Fitting a minibinder to a SnoaL-like domain

A binder for this site has to cover greasy side chains without stranding the polar groups among them, which give up water when buried. The target is a SnoaL-like domain-containing protein from Actinomycetes, and its site mixes tryptophan, methionine, valine and proline with glutamine, aspartate and histidine across a helix and nearby loops.

The target sequence is: MTQLAAVQDDQAQRNVDIVLTAMRELFTEKDLTAIDRYWAEPYVQHSPQMPNGLDTLRDVVPHLEGFSWEPQRIAAQGELVFTHSIVHGWAPNPVAIVDIFRLENGRIVEHWDVVQDIVPAEESANGNAMV

The starting binder, 72 residues long, is: GKKKLTEKEKKEIFKKAKKEVEEKEKKGEKMDYNKALDVFFDQAKKFMPATGINIMTAFFEAKELVEEYLKQ

Computed backbone of the complex, before any changes:
Amino acid sequence: MTQLAAVQDDQAQRNVDIVLTAMRELFTEKDLTAIDRYWAEPYVQHSPQMPNGLDTLRDVVPHLEGFSWEPQRIAAQGELVFTHSIVHGWAPNPVAIVDIFRLENGRIVEHWDVVQDIVPAEESANGNAMV
Amino acid sequence: GKKKLTEKEKKEIFKKAKKEVEEKEKKGEKMDYNKALDVFFDQAKKFMPATGINIMTAFFEAKELVEEYLKQ
């Protein structure tokens, strides 16, 4: 492993820890002050239903009920953190979400997602859980 | 899945939510922005099963509608 590769691994691990902590504090614990600690403006949003900027998080989080975010797999590459999660309260049925976070200076500044409705294992052609 | 509410669905939500806010006000409830938003959001959420929209779409559609209501 090169010295450069080792430095990138440390940053990736720190970014993973930041994303997990940020999402827990904001969405599970409903602590809006997490936004000031773990996100930064300008905040670029690619999820088609969400406006840009951190005010959208401040607006929506107090009104979320029954929302849960349960990451099952996580990976990091450079500035990006990828999470593959079971999410309740996003849609009428549970969904699988891949979230992609870009961090700068330890702060989340950009977000994408891919969302798929969960089909129960017993209704799946392969019998396996989707996530 | 559906990504947005139609104008017809928005009008229906607005009509039902306005009626409920007005009824609560007649009963003496103080209907500030947040309480009115909760009413509009609850109505928008009822459209999630039939339309397939997600909770964030429901919330931001409701937010636009309550802001329109409060300007009147």
């Amino acid at each position: 492993m090169t010295q450069l590769a080792a430095v990138q691994d440390d940053q990736a691990q720190r970014n993973v820890d930041i994303v997990l902590t940020a999402m827990r504090e904001l969405f599970t614990e409903k602590d809006l002050t997490a936004i000031d600690r773990y996100w930064a403006e300008p905040y670029v949003q690619h999820s088609p239903q969400m406006p840009n900027g951190l005010d959208t998080l401040r607006d929506v989080v107090p009104h979320l009920e029954g929302f849960s975010w349960e990451p099952q797999r996580i990976a990091a590459q450079g500035e990006l953190v990828f999470t593959h999660s079971i999410v309740h309260g996003w849609a009428p049925n549970p969904v699988a979400i891949v979230d992609i976070f870009r961090l700068e200076n330890g702060r989340i500044v950009e977000h994408w997602d891919v969302v798929q409705d969960i089909v129960p294992a017993e209704e799946s052609a392969n019998g396996n859980a989707m996530v | 899945g559906k990504k947005k509410l139609t104008e017809k669905e928005k009008k229906e939500i607005f009509k039902k939510a306005k009626k409920e806010v007005e009824e609560k006000e007649k009963k003496g409830e103080k209907m500030d922005y947040n309480k009115a938003l909760d009413v509009f959001f609850d109505q928008a959420k009822k459209f999630m099963p039939a339309t397939g929209i997600n909770i964030m779409t429901a919330f931001f559609e409701a937010k636009e509608l309550v802001e329109e209501y409060l300007k009147q």

Every structure and outcome here is a computed prediction, untested by experiment. Each trial changes the best design so far, called the template, and is compared with it.

What does F41R/N54R/M56A do to binding? It is predicted to impair it badly. In the template, binder Phe41 rests against target His63, Asn54 against target Gln49 and Trp90, and Met56 among target Gln49, Met50, Val60 and Trp90. The variant has no reliable placement. Alanine may leave a hydrophobic gap, though either arginine could share the blame.

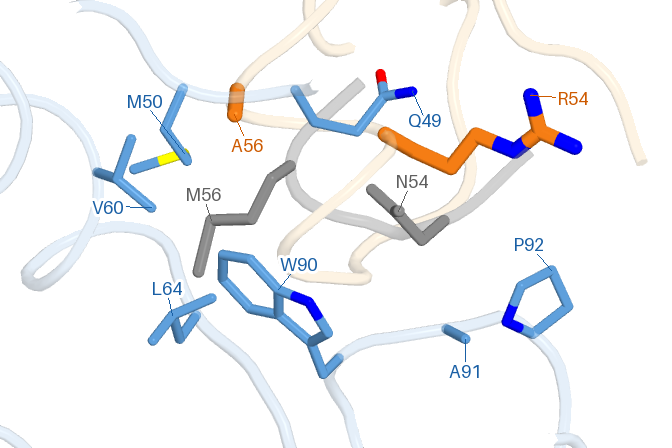
M56A and N54R near target Gln49, Met50 and Trp90, with old side chains gray, new ones orange and target residues blue. The close-ups each come from a single predicted structure, whose polar contacts are dashed; the text follows the consensus of the predictions, so the two can differ.

Is F41R/N54L/F60T enhancing, neutral or detrimental for affinity? Detrimental, by prediction. Binder Phe60 normally covers target Pro51 and Thr56, so this trial removes rings there and beside target His63. Lost nonpolar contact is a plausible cause, but the new complex is too uncertain to tell.

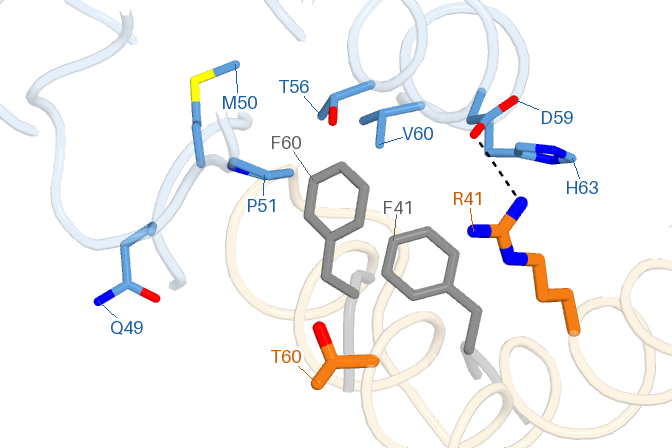
F60T and F41R with target Pro51, Thr56 and His63.

How does F41E/M48F affect recognition of the target? Predicted recognition suffers greatly. Binder Met48 lies against target Ala91 and Pro92, where a rigid ring may fit less easily, while glutamate puts a charge in place of the ring beside target His63. No dependable binding geometry emerges to separate these effects.

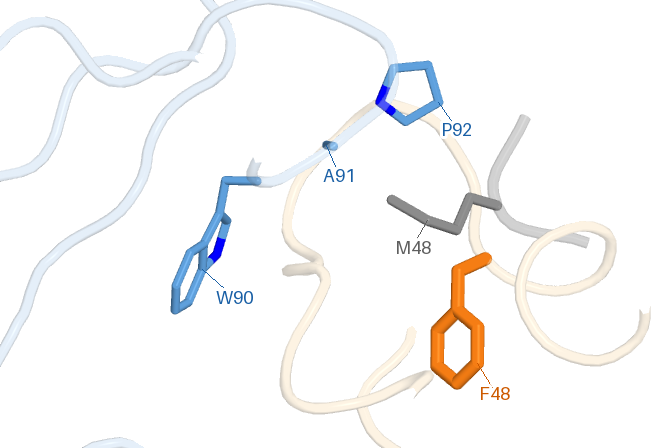
M48F beside target Trp90, Ala91 and Pro92.

Could D38R/M56R/F60T boost binding? No, it is expected to reduce it sharply. Binder Asp38 hydrogen-bonds to target His63 in the template, and arginine reverses its charge. Arginine also replaces binder Met56 in largely nonpolar surroundings, where burying a charge is probably costly. The variant cannot be placed with confidence.

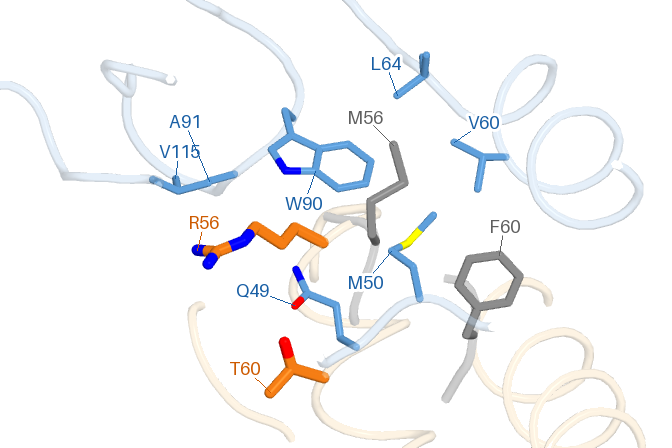
M56R and F60T with target Met50, Val60 and Trp90.

Does D38K/I55W/F59V strengthen or weaken the complex? It greatly weakens the modelled complex, leaving its arrangement uncertain. In the template, binder Ile55 nestles against target Leu64 and Trp90, making a backbone-to-backbone hydrogen bond with the latter, while binder Phe59 spans target Asp59, Val60 and His63. Tryptophan may crowd the first spot and valine underfill the second, with the charge reversal another suspect.

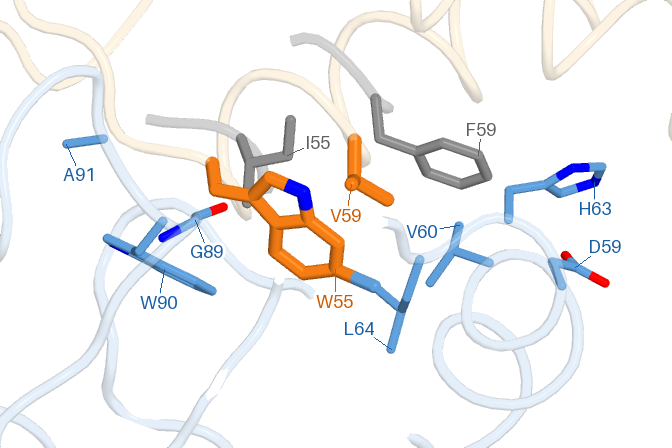
I55W and F59V among target Val60, His63, Leu64 and Trp90.

Would I55M/F59W/K63S rate as positive, negative or null for affinity? Negative, the prediction says. Binder Met55 keeps the backbone bond to target Trp90 and reaches target His63, but binder Trp59 loses touch with that histidine. Ser63 gives up the lysine's faint contact with target Asp59. Gains elsewhere, including a hydrogen bond from binder Lys45 to the target His63 backbone, apparently do not compensate.

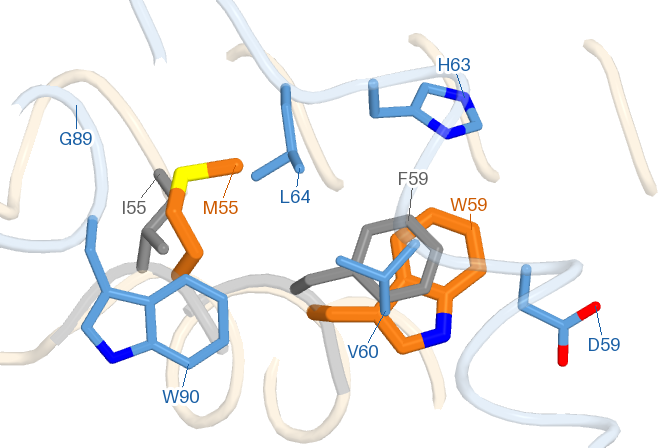
I55M and F59W near target Asp59, His63 and Trp90.

What does K2H/N54D do to binding? It improves predicted binding, and this design becomes the template. Binder Asp54 still sits against target Gln49 and Trp90 and now hydrogen-bonds to the glutamine, whose amide is a natural donor for a carboxylate. Binder His2 meets target Pro48 and Gln49, whereas the lysine had no lasting contact. Either change could account for the gain.

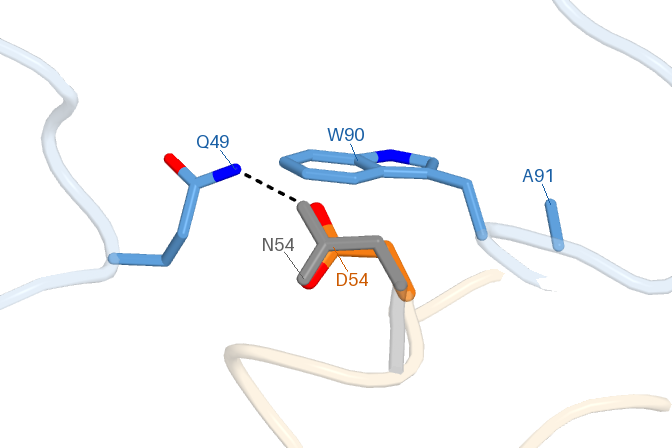
N54D beside target Gln49, Trp90 and Ala91.

Should D54A/T57I/F59W be classed as enhancing, neutral or detrimental? Strongly detrimental to computed affinity. Alanine cannot make the aspartate's hydrogen bond to target Gln49, isoleucine replaces a threonine that grazes the same residue, and tryptophan adds bulk beside the target helix. Without a trustworthy complex, the cause stays open.

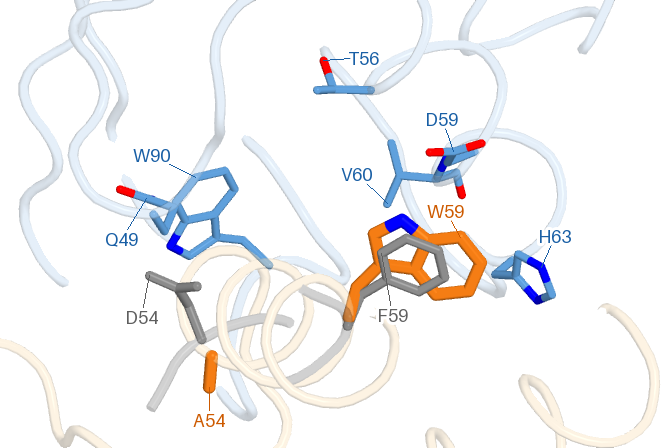
F59W and D54A laid onto the template's pose, with target Gln49, Val60, His63 and Trp90.

What happens to recognition with F41Y/F60Q? It is predicted to suffer. Binder Tyr41 keeps the contact with target His63. Binder Phe60 lies against target Met50, Pro51, Thr56 and Val60 in this template, but Gln60 only skims the area. A polar amide may suit that mostly greasy patch poorly, and a new salt bridge from binder Lys45 to target Glu65 does not rescue the design.

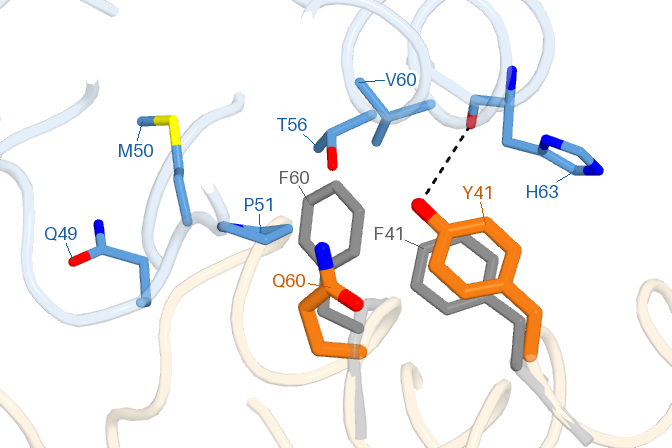
F60Q and F41Y with target Met50, Pro51, Thr56 and His63.

Could F60L boost binding? Yes, the prediction favors it, and it joins the template. Leucine only brushes target Gln49, Met50, Pro51 and Thr56, but elsewhere binder Asn34 and Leu37 now reach target His63, and binder Pro49 meets target Pro92. Although binder Met56 loses target Gln49 and Leu64, a smaller side chain that stays nonpolar may let the binder's second helix settle closer.

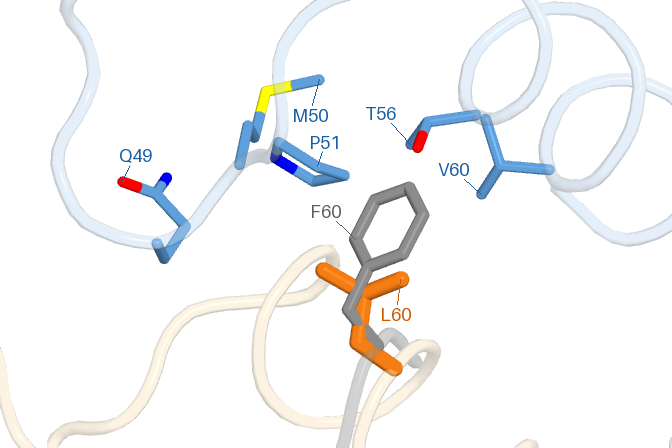
F60L near target Met50, Pro51, Thr56 and Val60.

Does N34L strengthen or weaken the complex? It weakens the predicted complex. Unlike the asparagine, binder Leu34 does not stay against target His63, and binder Leu37 loses the histidine too. This lone change suggests that the position is better served by a polar group.

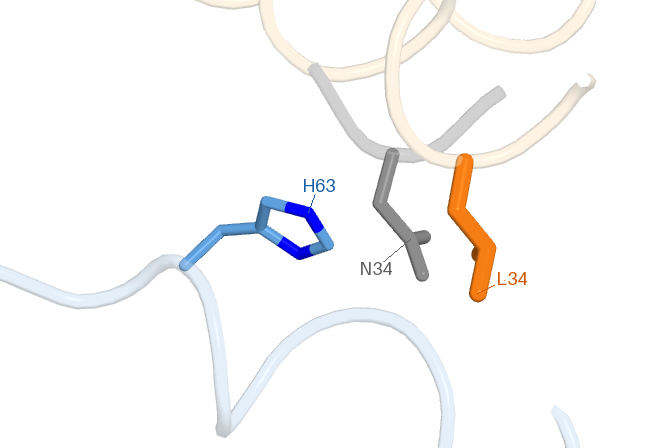
N34L and target His63.

Is F41H/M48Y/F59Y positive, negative or null for affinity? Strongly negative, as computed. The changes add polar atoms where the binder offers nonpolar surface to target Val60, His63, Ala91 and Pro92. Burying them may be costly, but no convincing bound arrangement is available to check.

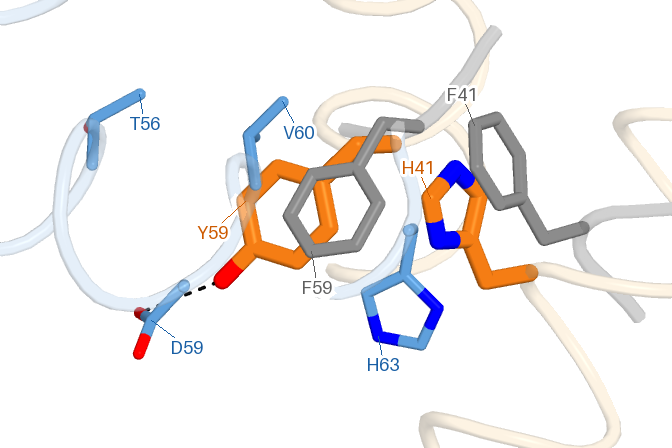
F59Y and F41H with target Asp59, Val60 and His63.

What does N34T/P49V mean for binding? It is expected to impair it. Binder Val49 preserves the contact with target Pro92, while binder positions 34 and 37 both lose target His63. The echo of N34L points toward threonine, which is polar but perhaps too short, although valine cannot be cleared.

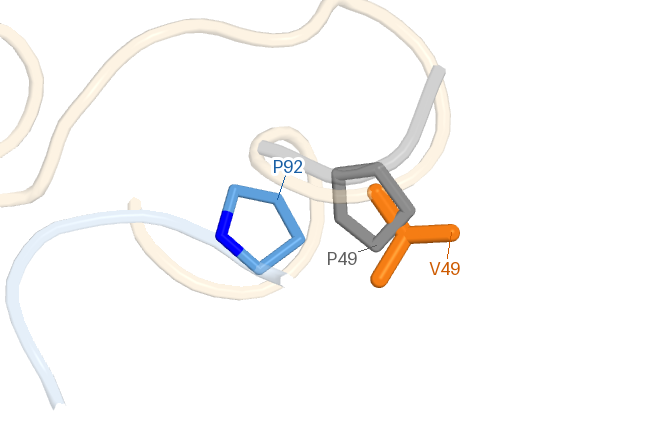
P49V beside target Pro92.

Is M48Y/T57N/F59L enhancing, neutral or detrimental? Highly detrimental to predicted affinity. The binder shifts, its Tyr48 and Asn57 find no stable partners, and its Leu59 retains only target Asp59. Binder Asn34 and Leu37 also leave target His63. Binder Thr51 takes over at target Ala91 and Pro92, and binder His2 hydrogen-bonds to target Gln49, but these seem poor substitutes for the lost packing.

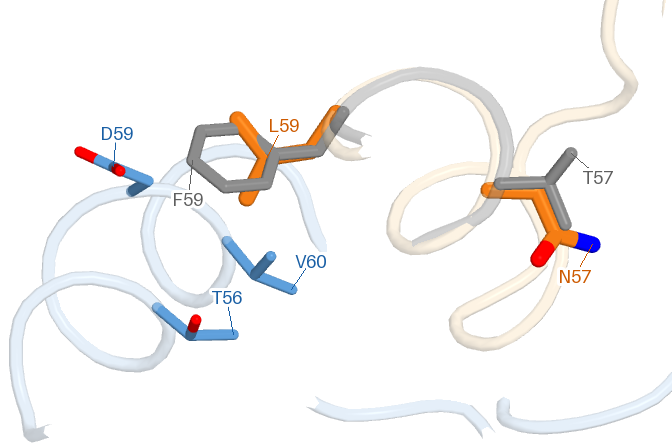
F59L and T57N near target Thr56, Asp59 and Val60, with the old binder laid onto the new pose.

How well does the binder recognise its target after N34E/D38S/F47Y? Predicted recognition improves, and all three changes enter the template. Binder Glu34 now hydrogen-bonds to target His63, taking over from position 38, where serine only grazes it. Binder position 47 has no persistent contact before or after. Glutamate may approach the histidine at a better angle, though its contribution is not isolated.

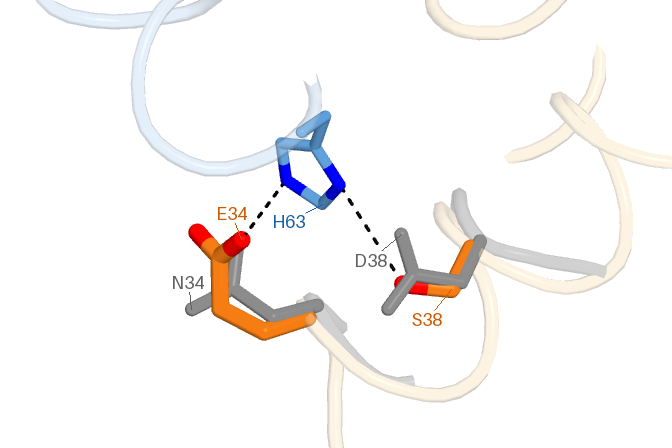
N34E and D38S around target His63.

Could E34D/I53N boost binding? No, modelled binding falls. Binder Asp34 keeps the charge but is a carbon shorter, which probably explains the lost hydrogen bond to target His63. Binder Asn53 stays marginal, like the isoleucine, yet may contribute too, since binder Pro49 loses target Pro92 nearby.

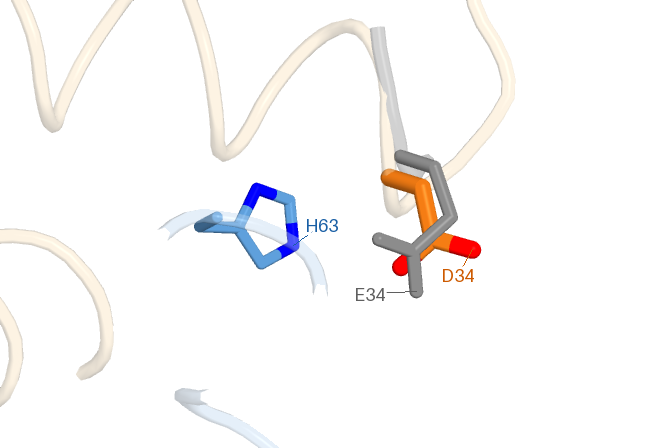
E34D and target His63.

The best design overall carries K2H/N34E/D38S/F47Y/N54D/F60L. It is predicted to be far better than the start, with a confidently modelled interface.

Its sequence is: GHKKLTEKEKKEIFKKAKKEVEEKEKKGEKMDYEKALSVFFDQAKKYMPATGIDIMTAFLEAKELVEEYLKQ

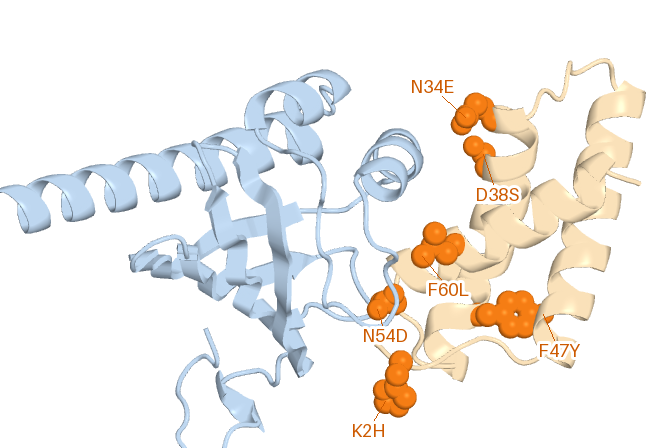
The final complex, with the target pale blue, the binder pale orange and side chains that differ from the start as orange spheres.

For this target, the predictions favor a nonpolar core. Binder Ile55 and Met56 gather around target Trp90, with Ile55 also pairing backbones with it. Binder Phe59 covers target Val60 and His63, binder Leu37 and Phe41 flank that histidine, and binder Met48 and Pro49 meet target Pro92. At binder position 60, leucine is preferred to phenylalanine.

Around that core, they favor polar partners with enough reach: binder Glu34 for target His63 and binder Asp54 for target Gln49, accompanied in the final model by a salt bridge from binder Lys63 to target Asp59. They disfavor leucine at binder position 34, and probably threonine or aspartate there and polar residues at 60. Every trial that alters binder position 41, 48, 55, 56 or 59 fares worse, so these are best left alone, with the caveat that none is changed by itself.